# A nanobody at the helical surface of chorismate mutase

The target, chorismate mutase from Streptomyces: MSPAPGPAAVRAVRGGITVAEDSPRQIADATRTLVGELLVRNGLERDAVISLIFTCSPDLTSDTPALALREDGWEVPALCAADTAWSGAPARTVRVLAHVTSCGPLAPVYLGDCAPTRPVQSPA

The starting nanobody (VHH): EVQLVESGGGLVQPGRSLTLSCAASGFLDSGYHVGWYRQAPGKQRELVAAIGPLEIYYADSVKGRFTISRDNAKNSIYLQMNSLRPEDTALYYCAANRLRSLERYWGQGTQVTVSS

Backbone model:
Amino acid sequence: MSPAPGPAAVRAVRGGITVAEDSPRQIADATRTLVGELLVRNGLERDAVISLIFTCSPDLTSDTPALALREDGWEVPALCAADTAWSGAPARTVRVLAHVTSCGPLAPVYLGDCAPTRPVQSPA
Amino acid sequence: EVQLVESGGGLVQPGRSLTLSCAASGFLDSGYHVGWYRQAPGKQRELVAAIGPLEIYYADSVKGRFTISRDNAKNSIYLQMNSLRPEDTALYYCAANRLRSLERYWGQGTQVTVSS
Repeated sequence: MSPAPGPAAVRAVRGGITVAEDSPRQIADATRTLVGELLVRNGLERDAVISLIFTCSPDLTSDTPALALREDGWEVPALCAADTAWSGAPARTVRVLAHVTSCGPLAPVYLGDCAPTRPVQSPA
Repeated sequence: EVQLVESGGGLVQPGRSLTLSCAASGFLDSGYHVGWYRQAPGKQRELVAAIGPLEIYYADSVKGRFTISRDNAKNSIYLQMNSLRPEDTALYYCAANRLRSLERYWGQGTQVTVSS
């Protein structure tokens, strides 16, 4: 059953998605999917989103997630940064940190093999 | 311009089953996330189940008991609810979320009451 609501406040929620290949279309589609799932699973409307910060793994070079949303006409403040390149980082991954207005609680959303590695149960 | 109409709600005893249906008018293709939400009195609306482009998602409270499905030929979304419990009592809403615009459309809701 739903948790008891708290007061509406600025809250943050994280997510990530594995991209099938480094192409503008695949990056854009993955970005839309990630943001959509983040909103749907957390019961958030588009208007609740204050800002989006994306990161891309170093192997995604053909486009930027923030541009896809602007092309769709959504004028949420967004930027994209490079992820830190490190030996344990998941490949072909777009990640997001969303700041939203919410009564909470919020749950992170990870799609594909991009969930944090420790200590993580692999989704089916 | 998607319109959604839910049906199949009612009063049932604990342990019984119900199937909710959601008929969509207009075009409802793979460009939409579709799902069922519920709202109990005094609670926030919560996601119950959704069919996204990559996977089907279920809230932990309903896993193993509820099944969401989609019939593209009938332009319909279903929620099979088995082993119903009193805490499943809520107003159930069908929703469709367009992937590109993230605009969401809601039905009016159908009441499910699980009581002895």

The site centred on a target helix carrying R32, T33, G36, E37, V40 and R41, and continued into the loop holding L44, E45 and R46. Target I17, D72, W74 and L111 also took part. The nanobody met this surface with its three complementarity-determining loops (CDR1, CDR2 and CDR3) and several framework residues. Numbering is sequential along each chain and follows no antibody scheme.

All structures were models, and all effects on binding were predicted from them rather than measured. Each step made one mutation in the best design so far, the incumbent, and was compared with it.

## The contacts of CDR3 and CDR2

The first step, L102I, changed a CDR3 leucine that rested against target L39, R46 and W74. The variant was predicted to bind far worse than the starting design. It had no reliable bound arrangement from which to read new contacts. Isoleucine is about as hydrophobic as leucine but branches nearer the backbone, so shape probably mattered here.

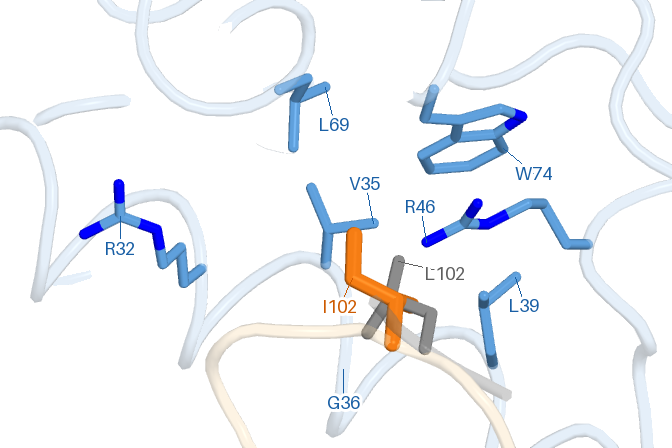
L102I near target L39, R46 and W74, with the old side chain in gray, the new one in orange and target residues in blue. In every panel, a dashed line is a polar contact in that particular model; some don't hold up in repeat predictions, and the text doesn't count them.

In CDR2, E55R replaced a glutamate that formed a salt bridge with target R41 and touched target L111. The predicted effect was strongly negative, and the nanobody could not be placed with confidence. Reversing the charge presumably turned an attraction to R41 into a repulsion.

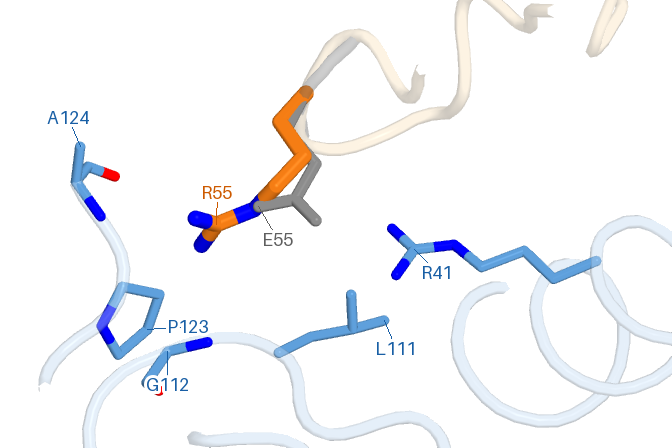
E55R laid onto the starting design's pose, beside target R41 and L111.

R100Y altered a CDR3 arginine that lay against target R32 and D72, close to the like charge of the first and salt-bridged to the second. Predicted binding was far worse, with no dependable model of the complex. Any relief from removing a positive charge near R32 was apparently outweighed by losing the pairing with D72.

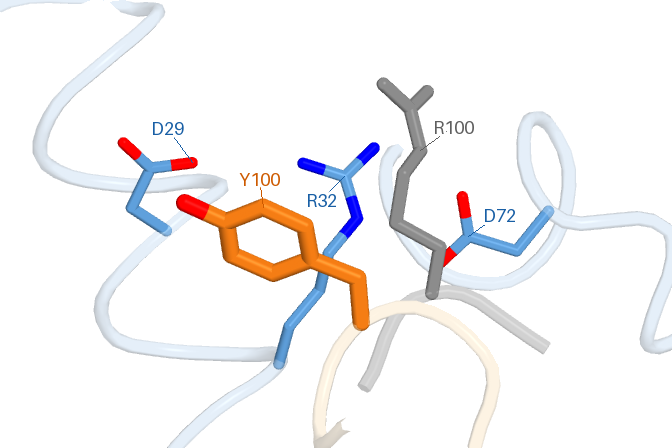
R100Y with target D29, R32 and D72.

R100N put a small, neutral amide in place of the same arginine beside target R32 and D72. This variant was also predicted to bind far worse, and its position on the target was uncertain. Neither a large ring nor a short polar group could stand in, which suggested a need for arginine's charge and reach.

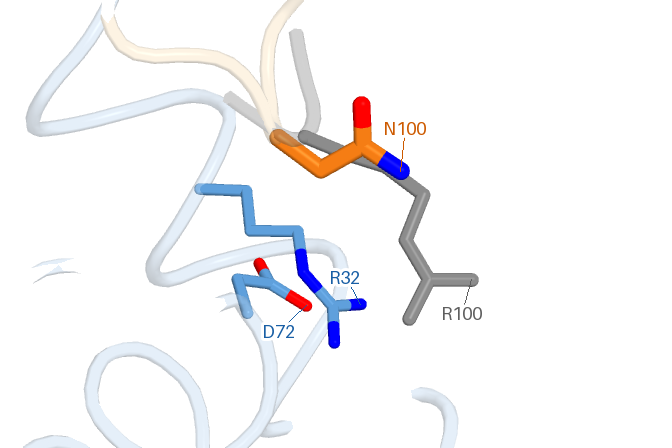
R100N superimposed on the starting design's pose, with target R32 and D72.

Y57E exchanged a CDR2 tyrosine that leaned on target R41 for a glutamate. The predicted effect was large and negative, so the starting design remained the incumbent. No trustworthy pose emerged. An acid near an arginine looks attractive on paper, but an aromatic ring offers a broad face for arginine to lie against, and that may have been worth more.

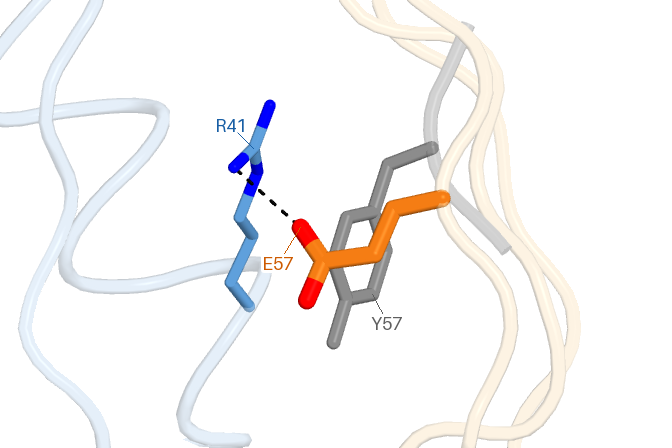
Y57E next to target R41.

## The end of CDR3 and the target loop

R104F replaced a CDR3 arginine that hydrogen-bonded to the backbone of target L44 and lay along target E45, forming a salt bridge with it. The variant was predicted to bind far better and became the incumbent. The phenylalanine gave up both polar bonds and settled against target V40 and E45. Elsewhere, binder E103 gained packing and a salt bridge with target R46, while binder L47 and L54 lost touch with target V40 and I17, respectively. Covering nonpolar surface around V40 probably outweighed the old polar bonds, although the wider rearrangement may have contributed.

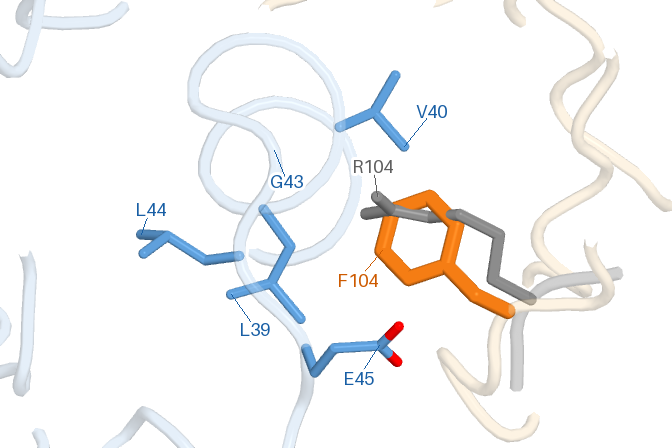
R104F among target V40, L44 and E45.

F104Y added a hydroxyl to the ring that now touched target V40 and E45. Its predicted effect was strongly negative. Tyrosine kept both contacts, but binder L102 parted from target V35, and binder E103 lost its packing and salt bridge with target R46. Accommodating the hydroxyl may have shifted the neighbouring part of CDR3, a reason to look beyond the mutated residue.

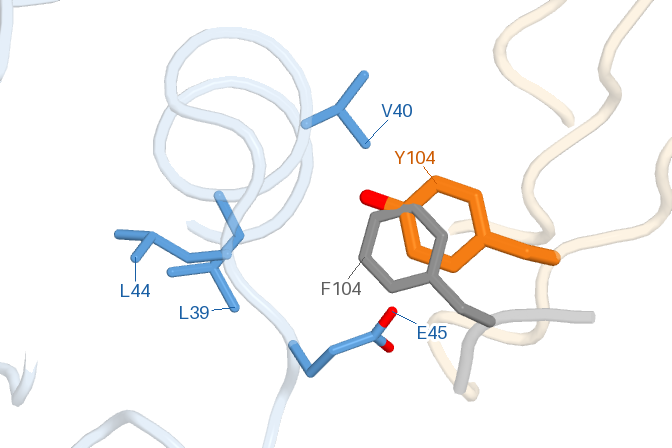
F104Y with target L39, V40, L44 and E45.

E103R reversed the charge of the CDR3 glutamate that was packed against and salt-bridged to target R46. The predicted effect was positive, and the mutation joined R104F in the incumbent. The new arginine still lay against R46, now with like charges close together. Arginines can stack through their flat guanidinium groups, which might make the pairing tolerable, but the contacts alone did not explain the gain.

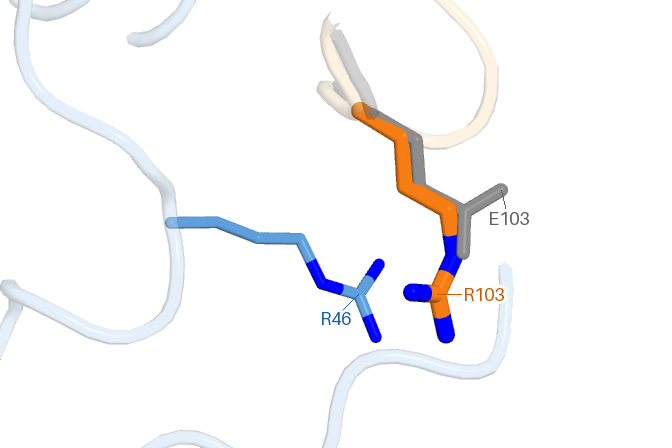
E103R beside target R46.

## Around the target's arginines

Y57D placed an aspartate where the CDR2 tyrosine contacted target R41. The variant was predicted to bind far worse than the incumbent and yielded no convincing complex. Both acids had now fared badly here, supporting the inference that negative charge could not replace the ring's packing.

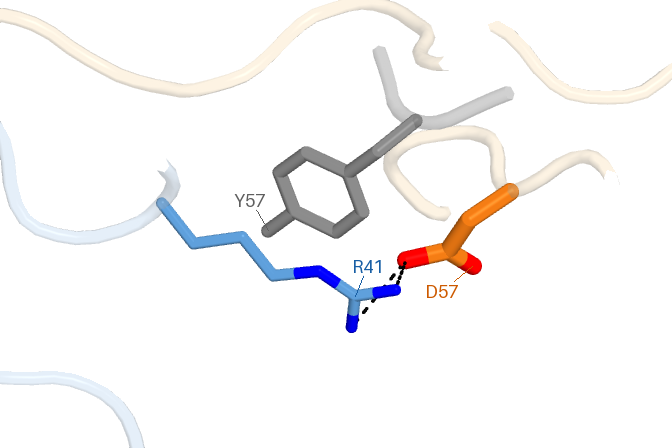
Y57D next to target R41.

R100Y was then made in the incumbent carrying R103 and F104, where binder R100 still touched target R32 and paired with target D72. Once more the predicted effect was strongly negative, and the binding arrangement was unresolved. The changes further along CDR3 had apparently not made this arginine dispensable.

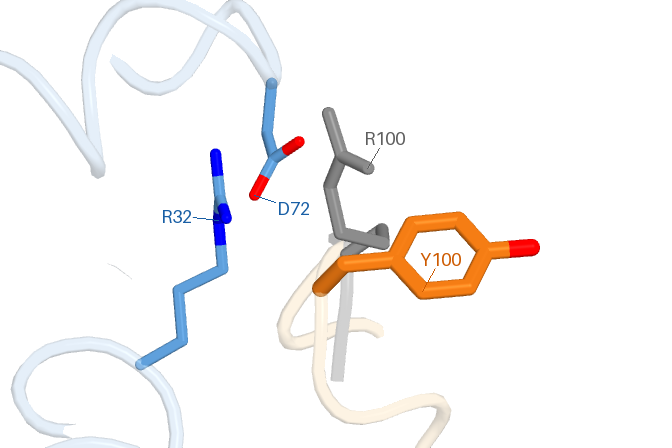
R100Y with target R32 and D72.

R103D put a short acid in place of the CDR3 arginine lying against target R46. Predicted binding became far worse. Aspartate formed a salt bridge with R46 but lacked the packing that both glutamate and arginine had provided. Across these three residues, enough length to lie alongside R46 seemed to matter more than opposite charge.

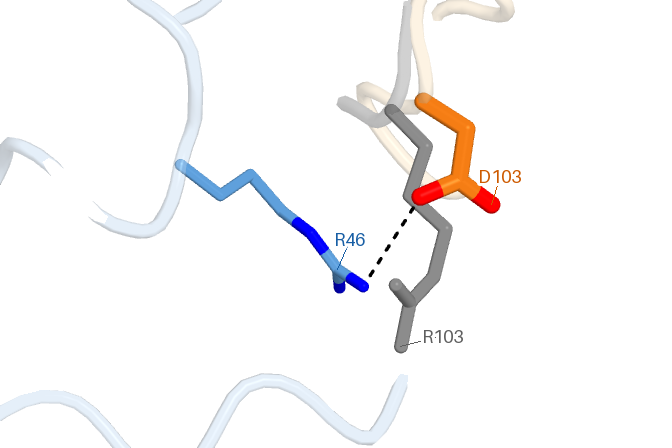
R103D beside target R46.

## Along the target helix

In CDR1, H33I replaced a histidine that sat against target G36, E37 and V40 and, in the incumbent, hydrogen-bonded to E37. The variant was predicted to bind far better, so H33I was carried forward with E103R and R104F. Isoleucine touched the same residues without the hydrogen bond. Binder L47 regained target V40, binder L54 traded target L111 for I17, and binder Q44 lost a contact with target C103. Because glycine has no side chain, G36 leaves a shallow hollow beside V40, which a compact hydrophobic group plausibly filled better than a polar ring.

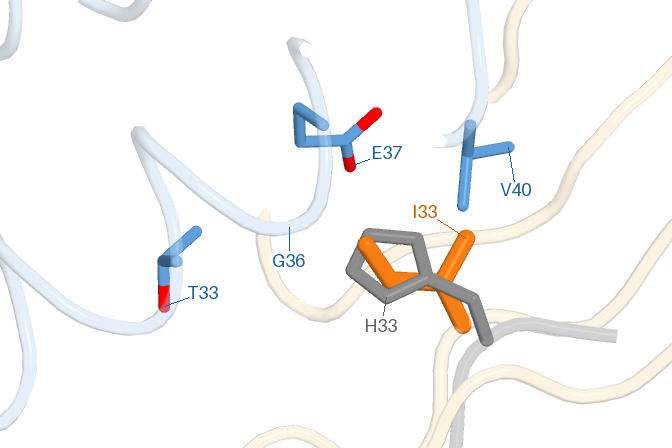
H33I facing target T33, G36, E37 and V40.

P53F changed a CDR2 proline in contact with target T33. The predicted effect was negative. Phenylalanine kept that contact and added a hydrogen bond from its backbone to target E37. Binder L54 and F104 picked up target L111 and L44, respectively, while binder L47 lost target V40. The added contacts may not have repaid the loss of proline's restraint on the loop, or of the packing at V40.

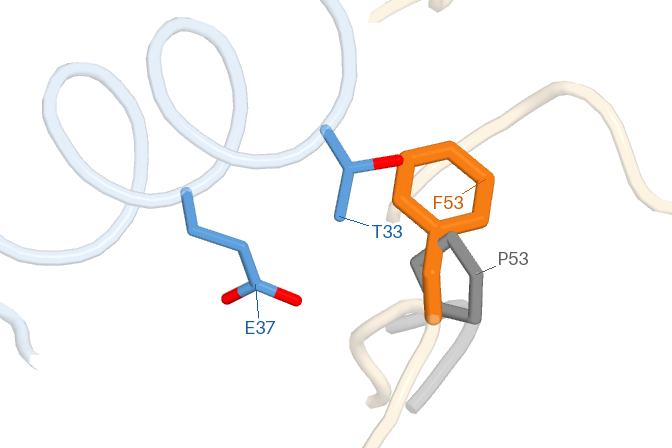
P53F near target T33 and E37.

E55D shortened the CDR2 acid that paired with target R41 and touched target L111. Predicted binding was about the same, and the incumbent was retained. Aspartate preserved the salt bridge but left L111 and came near the like charge of target E37, while binder Q44 gained a backbone hydrogen bond with target S2. Together with E55R, this suggested that negative charge mattered more than length here.

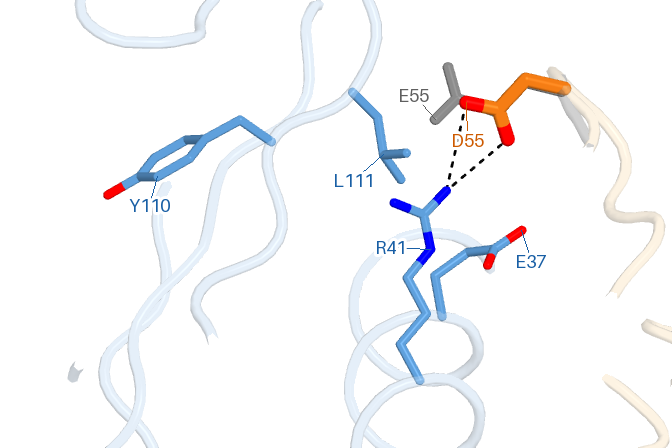
E55D with target E37, R41, Y110 and L111.

L99E introduced an acid in place of a CDR3 leucine that rested on target R32 and T33. The variant was predicted to bind far worse. Glutamate hydrogen-bonded to T33 but lost the leucine's packing and made no salt bridge with R32. Target V40 gained packing from binder Y37 and lost it from binder L47, and binder F104 reached target L44. The hydrogen bond was probably poor compensation for giving up nonpolar contact and drawing a charge partly out of water.

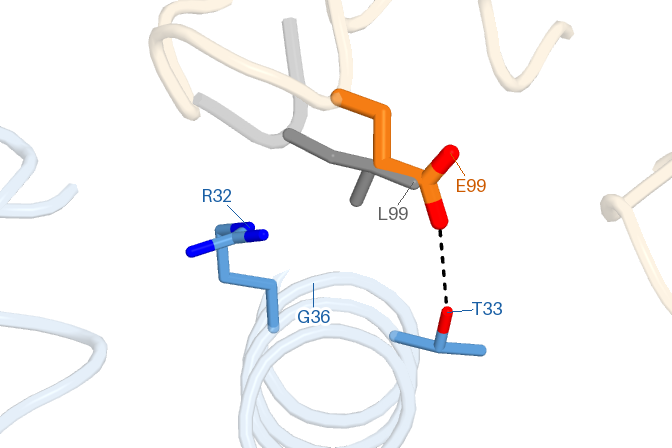
L99E near target R32, T33 and G36.

## On either side of the helix

S101G removed the side chain of a CDR3 serine whose backbone hydrogen-bonded to target R46. The predicted effect was roughly neutral, and the incumbent kept its serine. Glycine made the same bond, and binder F104 gained a contact with target L39. An interaction made through the backbone presumably had little need of the serine side chain.

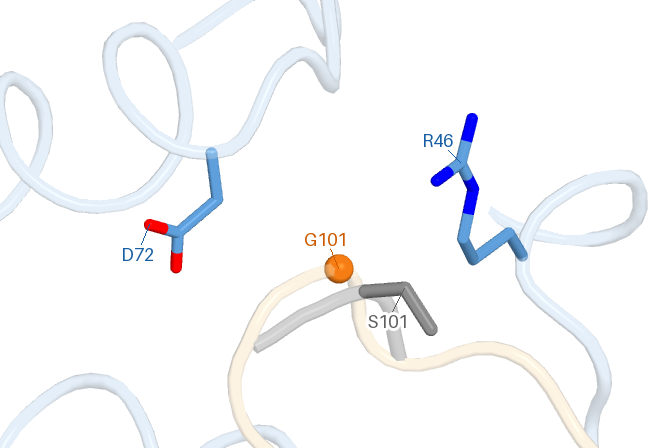
S101G with target R46 and D72.

L54I moved the branch point of a CDR2 leucine that touched target I17 and T33. The variant was predicted to bind about as well as the incumbent and was not carried forward. Isoleucine met the same residues, so this spot seemed less particular about shape than binder position 102, where the identical swap had been costly.

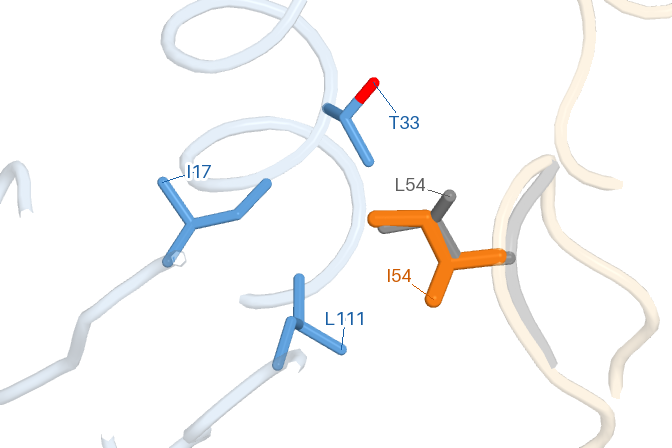
L54I among target I17, T33 and L111.

## The interface as a whole

The best design in the series carried H33I, E103R and R104F. It was predicted to bind far better than the starting nanobody, and its interface was modelled with confidence.

Its sequence: EVQLVESGGGLVQPGRSLTLSCAASGFLDSGYIVGWYRQAPGKQRELVAAIGPLEIYYADSVKGRFTISRDNAKNSIYLQMNSLRPEDTALYYCAANRLRSLRFYWGQGTQVTVSS

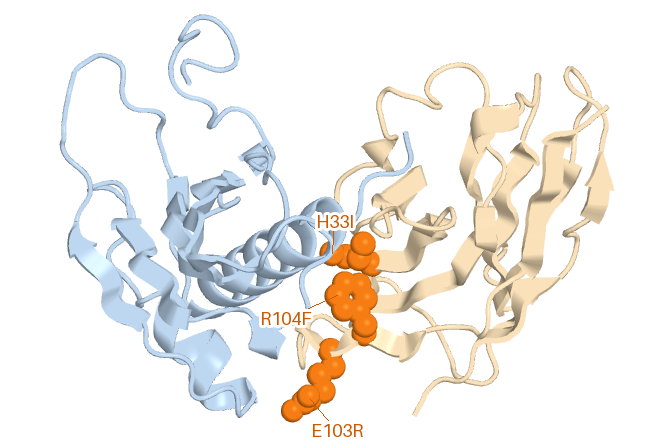
The final complex, with the target in pale blue, the nanobody in pale orange and the side chains that differ from the start as orange spheres.

For this target, the predictions favored nonpolar cover around G36 and V40 of the helix, supplied by isoleucine at binder position 33 and phenylalanine at 104. They also favored keeping binder L99 against target R32 and T33, and binder L102 against target V35 and W74. Binder position 54 accepted leucine or isoleucine, and 101 accepted serine or glycine. The framework contacts from binder Y37, Q44, L47 and W106 were never tested by mutation.

The preferred charge depended on the position. The predictions favored arginine at binder 100 for target D72, and either acid at binder 55 for target R41, with binder Y57 lying against that same arginine. At binder 103 they favored a side chain long enough to pack along target R46, with arginine the best of those tried.

The binder changes to avoid, by these predictions, were acids at 57 or 99, aspartate at 103, arginine at 55 and neutral replacements for R100, as well as isoleucine at 102, tyrosine at 104 and, less severely, phenylalanine in place of P53. Overall, they favored preserving the salt bridges to target R41 and D72 and the close packing around them over adding polar bonds at that packing's expense.